The target is LYR motif-containing protein 9.

Target sequence: MTTKTPLQLYKYLLRVVKKLPPDAQPYYKHHIKQAFKSHEDETDKERIAMIIERAIEDAAWVLEKISTTSTTPWTLMINHERRAA

Starting minibinder sequence: SLKDEKEDKLLLRYVVAYKATIDALIFFAIKKGMSKKEAKEIAKIIYDRIIKLIKKNFPKAKRAIRFLKKRKKKLIKAIDNDDDEFTYNFNIND

The two are predicted to dock like this:
């Protein structure tokens, strides 16, 4: 039971980026940082918190689906490319 | 109003960063074995859920809503076409 903030979404997205292929991570990290750089005080905190909470829930749901598709935990998705075909 | 316009632009910036990251995860899932059919279903569900919530809470955020609707269609096409370069698109005006 917490009200989500843009800072919390920012921190969460940076953790999500770590699950992307290593060569994509610098690009997403840069653009996420730019998107969140200076806008915290210009929004309706209550309404934006609802969007942020949905965004985090949806990302978690996608990560769960990826885990069940590859038959490995989401933490092992980073090592998926080591799989012997 | 100017307040509504500023909210629309700010919301759009957050939504672009969020959706671009999730789209990249979906393409990564495809590379790791998820079928295109499942990836498209996941994409549609996620886009429809966030669009519905934005329409309810920010009904005047027309740019954010239009962007999400267009990006949903573009992602579906990108999945069908194996266009993984799509995930590097943070362009709000696309």
């Amino acid at each position: 039971m917490t009200t989500k903030t843009p800072l919390q979404l920012y921190k969460y997205l940076l953790r999500v980026v770590k699950k992307l292929p290593p060569d994509a991570q610098p690009y997403y990290k840069h653009h996420i940082k730019q998107a969140f750089k200076s806008h915290e005080d210009e929004t309706d905190k209550e309404r934006i918190a609802m969007i942020i909470e949905r965004a985090i829930e949806d990302a978690a749901w996608v990560l769960e689906k990826i885990s069940t598709t590859s038959t490995t935990p989401w933490t092992l998705m980073i090592n998926h490319e080591r799989r012997a075909a | 109003s100017l307040k509504d316009e500023k909210e629309d632009k700010l919301l759009l910036r957050y939504v672009v960063a969020y959706k671009a990251t999730i789209d990249a995860l979906i393409f990564f899932a495809i590379k790791k074995g998820m079928s295109k059919k499942e990836a498209k279903e996941i994409a549609k569900i996620i886009y429809d859920r966030i669009i519905k919530l934005i329409k309810k809470n920010f009904p005047k955020a027309k740019r954010a809503i239009r962007f999400l609707k267009k990006r949903k269609k573009k992602l579906i096409k990108a999945i069908d076409n194996d266009d993984d370069e799509f995930t590097y698109n943070f362009n709000i005006n696309d």

All structures and effects on binding described here are computed, not measured.

The first round makes T87M in the binder's fourth helix, and predicted affinity is essentially unchanged. Methionine gives up threonine's side-chain hydrogen bond to target Y28, but keeps the backbone one and settles against target P21. The new nonpolar contact may offset the lost polar one. The starting design remains the current lead.

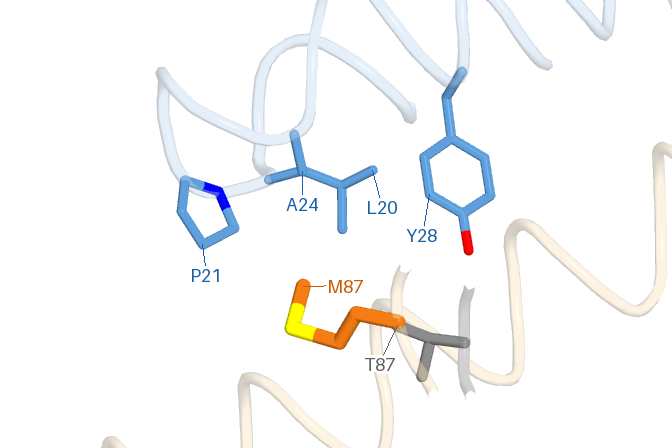
T87M beside target P21 and Y28, with the old side chain in gray, the new one in orange and target residues in blue. Here and below, any dashes link polar atoms that lie close in one sampled model; some don't hold up in repeat predictions, and the text doesn't count them.

Round two tries F90Q, in a loop near the binder's C-terminus, and it is predicted to be tolerated. Phenylalanine lies against target Y27, Y28 and H31, whereas glutamine only grazes Y27 and H31. The ring therefore seems to contribute less than its contacts suggest. With nothing gained, the substitution is set aside.

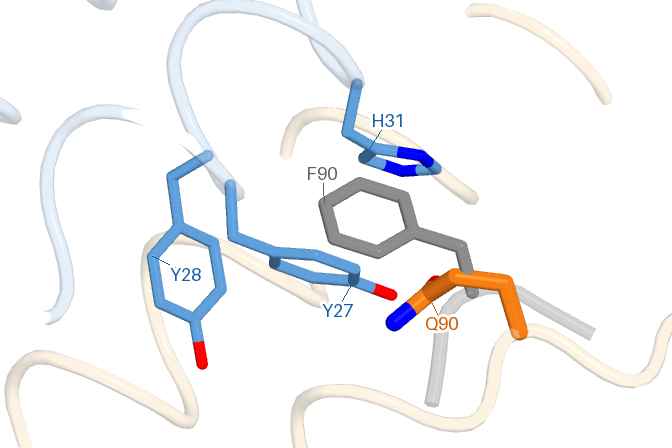
F90Q with target Y27, Y28 and H31.

Next comes Y88M in the fourth helix, which is predicted to be harmless. Methionine loses tyrosine's packing against target A24 and Y28, yet still touches Y27 and keeps the backbone hydrogen bond to it. Bonds made by the main chain can outlast a change of side chain, which may explain the tolerance. The current lead keeps Y88.

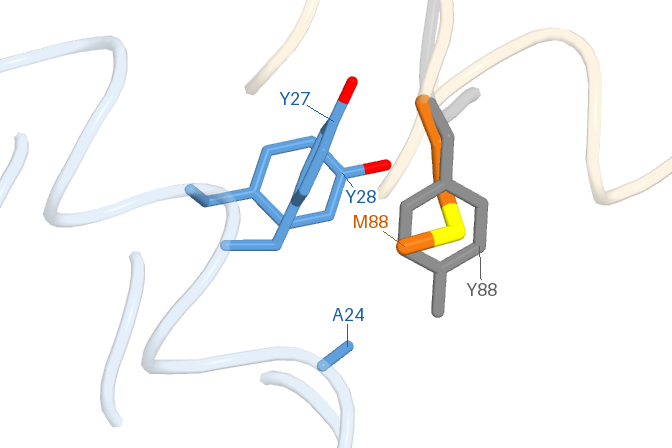
Y88M with target A24, Y27 and Y28.

In round four, R13H in the binder's first helix leaves predicted binding about level. Arginine only skims target Q34 and A35, while histidine rests more fully on A35. Neither arginine's charge nor this small gain in packing appears to matter much, and the substitution is not carried forward.

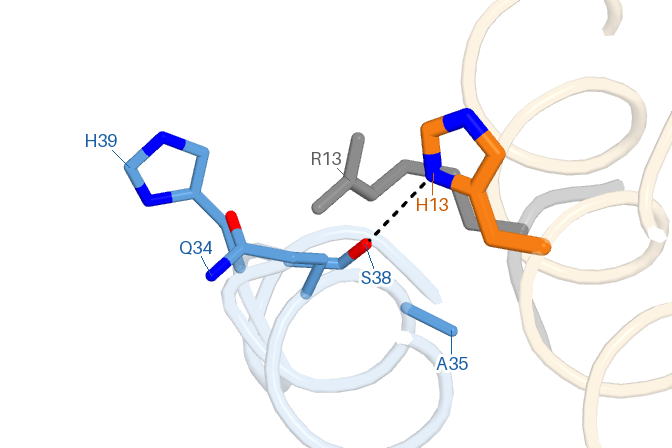
R13H near target Q34, A35, S38 and H39.

Round five makes Y18F, also in the first helix, and predicted affinity holds steady. Removing the hydroxyl removes hydrogen bonds to target D58 and the backbone of A55. The ring still sits against target L13 and A55 and now reaches I51, so packing is probably the main service of this position. Tyrosine stays.

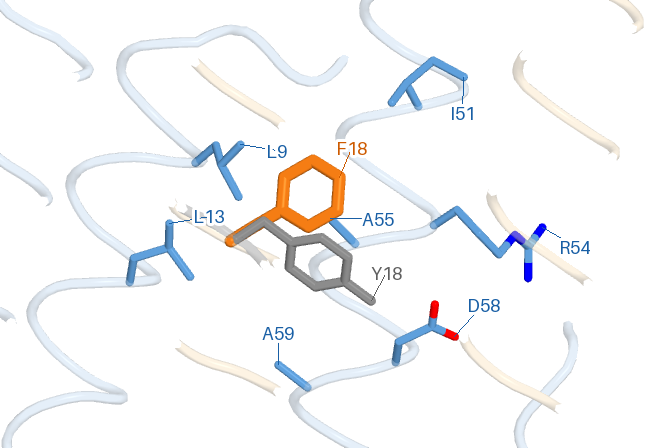
Y18F among target L13, I51, A55 and D58.

Round six pairs F28H in the first helix with T87V in the fourth, a combination predicted to be tolerated. Histidine meets target P21 as phenylalanine does, and valine retains only the backbone hydrogen bond to target Y28. Together with T87M, this suggests that the hydroxyl at binder position 87 is dispensable. Neither substitution is adopted.

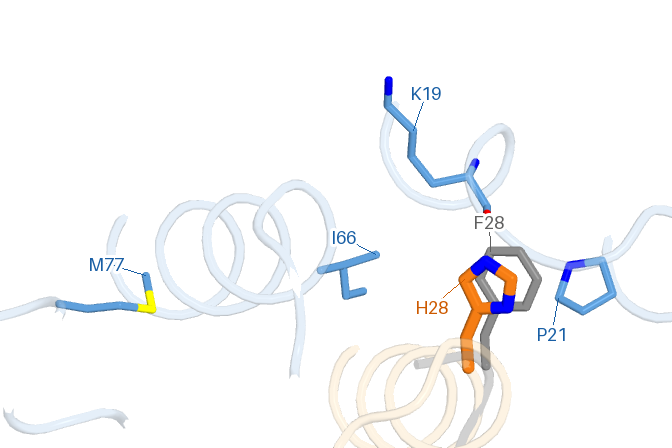
F28H with target K19, P21, I66 and M77.

Round seven combines Y14K and I22R in the first helix, and the variant is predicted to bind far more weakly. In the current lead, Y14 lies against target P6 and F36, and I22 against target A59. The variant cannot be placed reliably on the target, so its contacts are unknown. Burying positive charges against nonpolar surfaces is a plausible cause, though the blame cannot be divided. Both are dropped.

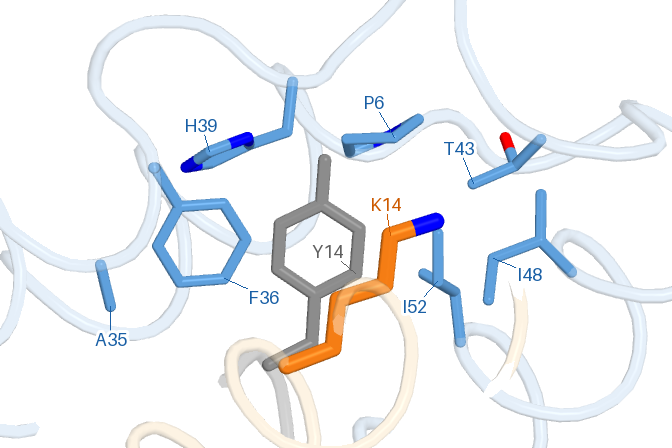
Y14K laid onto the earlier design's pose, near target P6, F36 and I48.

Round eight introduces I22M in the first helix and I50M in the second, and predicted affinity rises. Binder M22 keeps the contact with target A59. Binder M50 spreads across target I51, R54 and A55, where isoleucine reaches only R54. Elsewhere, binder R13 gains target A35, while binder I54 leaves target I51. A longer, flexible side chain may fit this target helix better, but neither substitution is tested alone. Both enter the current lead.

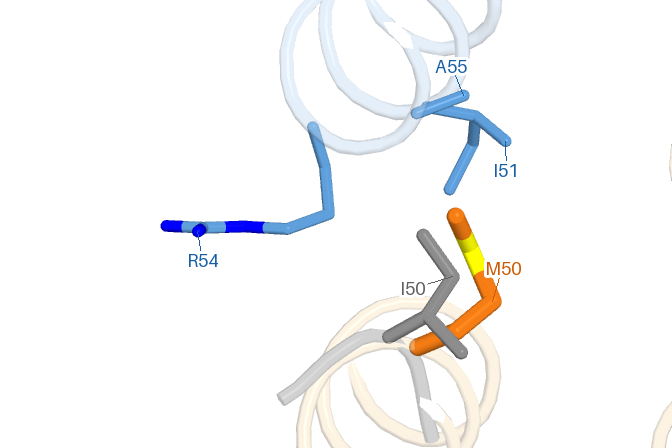
I50M with target I51, R54 and A55.

In round nine, L25A in the first helix is predicted to diminish binding sharply. Leucine fills a hydrophobic patch formed by target V16, V62, L63 and I66, of which alanine reaches only V62. Binder T87 also loses its backbone hydrogen bond to target Y28. A methyl group probably leaves a hollow in the core of the interface, and leucine is retained.

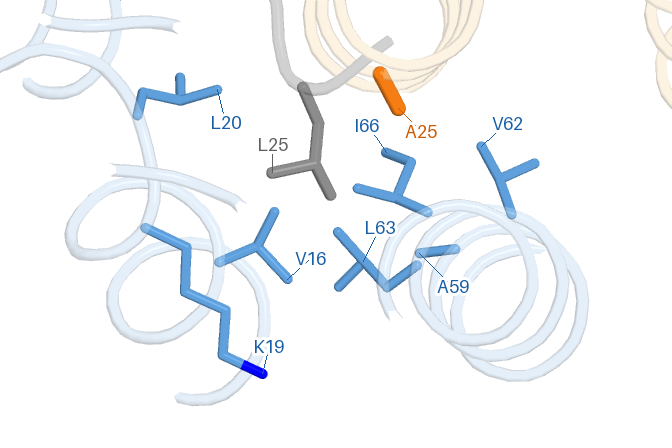
L25A among target V16, V62, L63 and I66.

Round ten puts A17V and L25S into the first helix, and predicted affinity falls steeply. In the current lead, A17 touches target I32 and L25 occupies its hydrophobic patch, but no dependable arrangement emerges for the variant. Given the result for L25A, a small polar serine is the likelier culprit, although crowding by valine cannot be excluded. The pair is discarded.

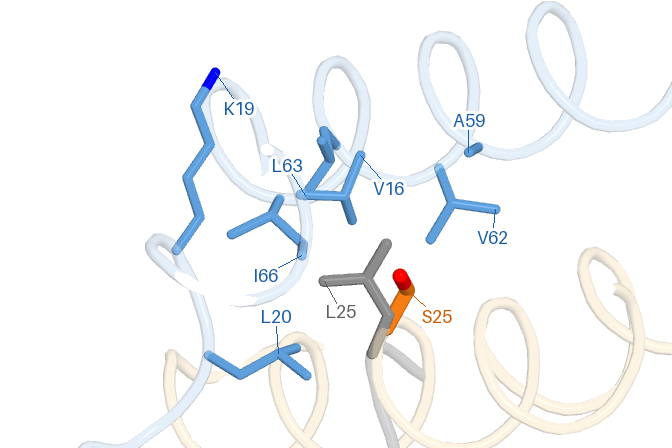
L25S with target V16, L20, V62, L63 and I66.

Round eleven tests R13K with Y14E, neighbors in the first helix, and the pair is predicted to be severely damaging. Lysine touches target S38 but lacks arginine's hydrogen bonds to S38 and the A35 backbone. Glutamate hydrogen-bonds to target H39 and abandons the tyrosine's partners, P6 and F36. As with Y14K, a charge seems a poor replacement for the ring, although each comes with a second substitution. The current lead stands.

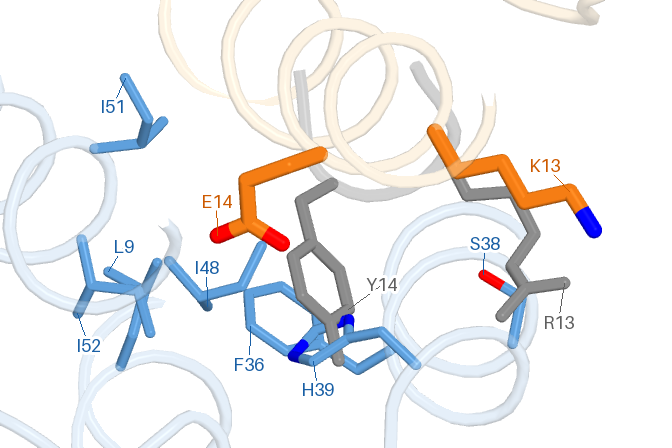
R13K and Y14E near target F36, S38 and H39.

With F28Y in the first helix, the design in round twelve is predicted to bind more weakly. Tyrosine keeps the contact with target I66 and adds L20 and P21. Other contacts rearrange, with binder A17, for example, trading target I32 for F36. These changes do not clearly explain the decline, and they show that extra contacts need not mean a better design. Phenylalanine stays.

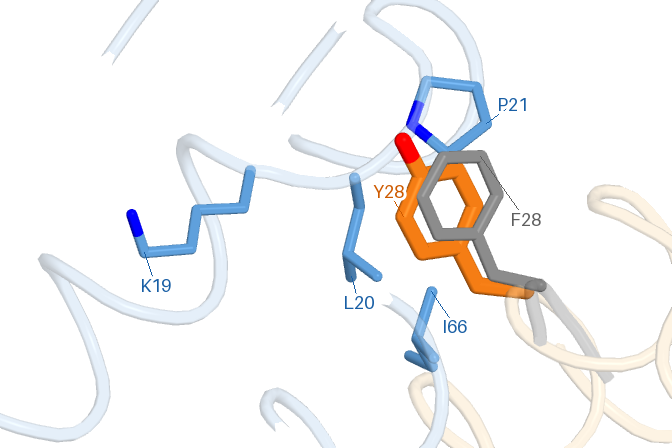
F28Y with target L20, P21 and I66.

Round thirteen makes L11M and L25W in the first helix, which together are predicted to be harmful. Methionine only brushes target I48 and I51, where leucine sits firmly on I51. Tryptophan keeps target V62 and L63 but leaves V16 and I66 for P21, A24, A59 and a hydrogen bond to Y28. The binder shifts, and its E7 loses a salt bridge to target R47. The indole may be too bulky for the patch, though L11M could contribute. Neither is kept.

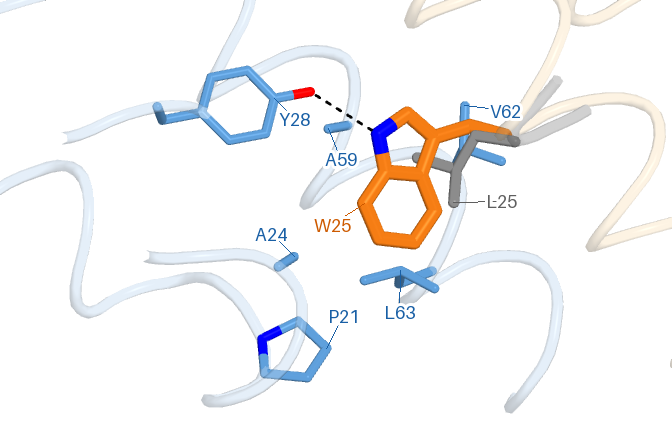
L25W near target P21, Y28, V62 and L63, with the old binder laid onto the new pose.

In round fourteen, I42L in the second helix lowers predicted affinity. Leucine preserves the contacts with target W61 and K65 and adds V62, while binder A17 loses touch with target I32. The contacts offer no clear cause; perhaps isoleucine's branching close to the backbone suits this surface better. The current lead keeps I42.

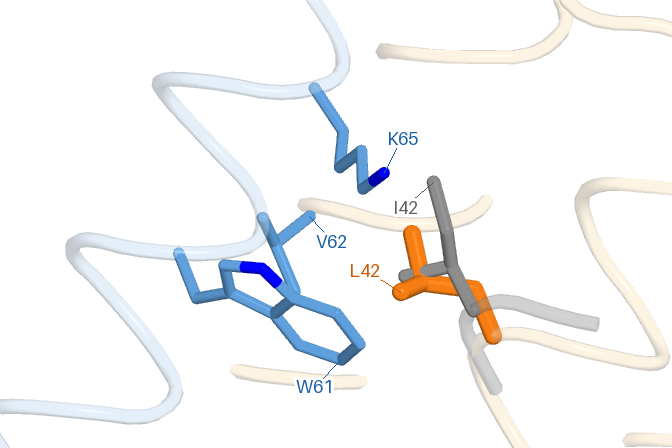
I42L with target W61, V62 and K65.

Round fifteen places F58K in the loop after the second helix, and it is predicted to diminish binding. Phenylalanine covers target R47, I48 and I51. Lysine still reaches the isoleucines but brings a positive charge close to R47, and binder N57 loses its packing and backbone hydrogen bond with that arginine. Repulsion is a likely explanation, and the substitution is rejected.

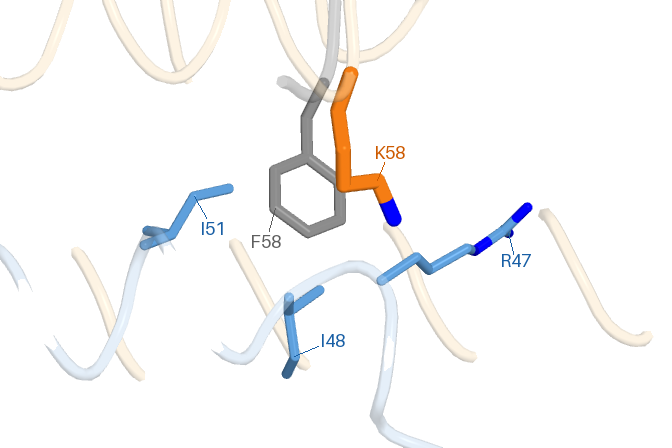
F58K with target R47, I48 and I51.

Round sixteen tries T87S in the fourth helix, and the variant is predicted to bind more tightly. Serine makes the same backbone and side-chain hydrogen bonds to target Y28 as threonine, so the contacts do not account for the gain. Since the earlier methionine and valine variants are neutral, a smaller side chain may simply sit more comfortably here. S87 joins the current lead.

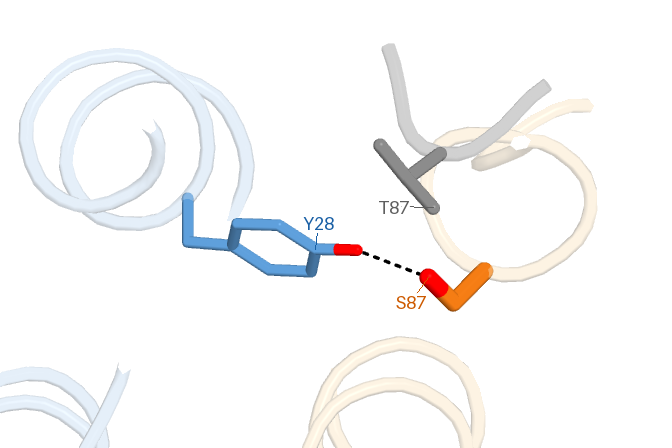
T87S beside target Y28.

In round seventeen, K19F in the first helix is predicted to be advantageous. Neither residue makes lasting contact with the target. Elsewhere, hydrogen bonds appear from binder R13 to target S38 and from binder Y18 to the backbone of target A59, while binder L53 and N57 part from target M50. Any benefit is presumably indirect, perhaps through the way the binder's own helices settle. F19 is carried forward.

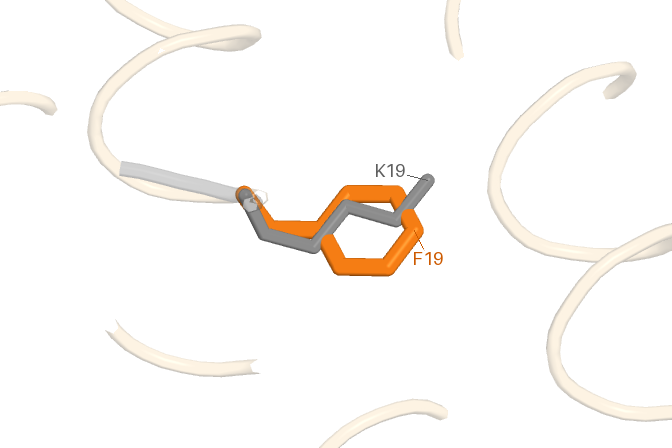
K19F, with no target residue close enough to be drawn.

Round eighteen makes E38D in the second helix, with no appreciable change in predicted affinity. Glutamate has only a glancing contact with target K65, and the shorter aspartate has no persistent partner. There is apparently little to lose here, and the current lead keeps E38.

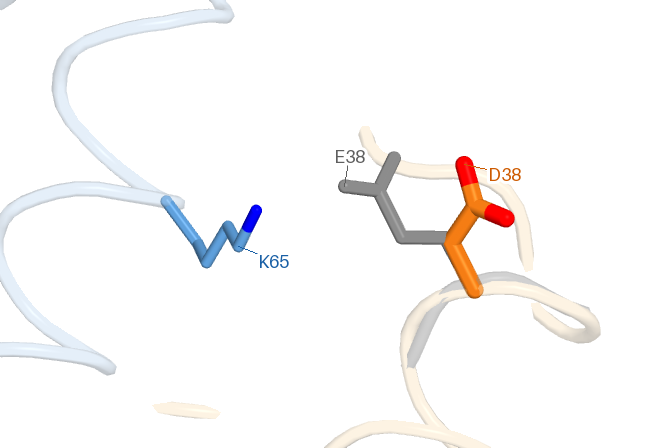
E38D with target K65.

Round nineteen combines L10F and R13Q in the first helix, and the pair is predicted to be harmless. Phenylalanine rests on target E40 in place of T43, and glutamine gives up arginine's hydrogen bond to target S38, only skimming that residue and A35. This fairly polar region seems accommodating, in keeping with R13H. Neither substitution is taken up.

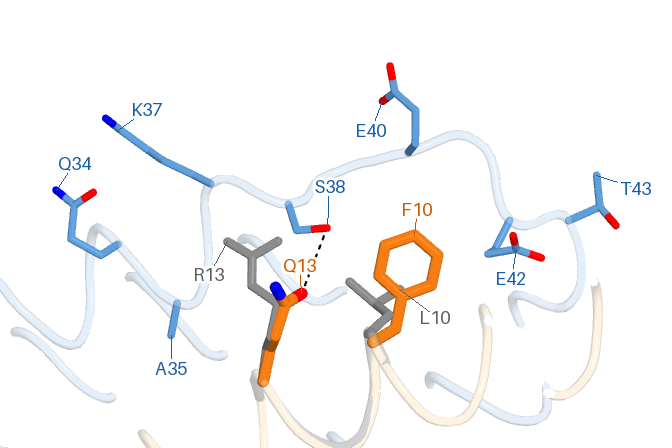
L10F and R13Q near target A35, S38, E40 and T43.

The best design overall is the current lead from round seventeen. It carries I22M, I50M, T87S and K19F, has a confidently modelled interface, and is predicted to bind far more tightly than the starting design.

Final sequence: SLKDEKEDKLLLRYVVAYFATMDALIFFAIKKGMSKKEAKEIAKIIYDRMIKLIKKNFPKAKRAIRFLKKRKKKLIKAIDNDDDEFSYNFNIND

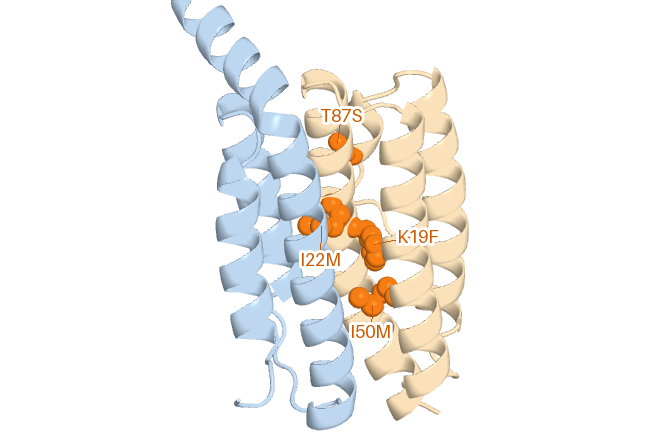
The whole final complex, with the target in pale blue, the binder in pale orange and the side chains changed by K19F, I22M, I50M and T87S as orange spheres.

For this target, the predictions favor a binder whose first helix presents a well-fitted hydrophobic face. Binder position 25 wants a medium-sized aliphatic residue, leucine among those tried, against target V16, L20, L63 and I66. Position 14 appears to need an aromatic ring against target P6 and F36, while position 18 accepts tyrosine or phenylalanine. Phenylalanine is preferred to tyrosine at binder position 28, isoleucine to leucine at 42, and phenylalanine to lysine at 58, which faces target R47, I48 and I51.

The predicted gains come from methionines at binder positions 22 and 50, taken together, from serine at 87 beside target Y28, and from phenylalanine at 19, outside the direct interface. Binder positions 10, 13, 38, 88 and 90 allow some variation. The predictions argue against shrinking L25 or placing a positive charge beside target R47 and, on the evidence of paired substitutions, against a very bulky residue at binder position 25 or charges at 14 and 22.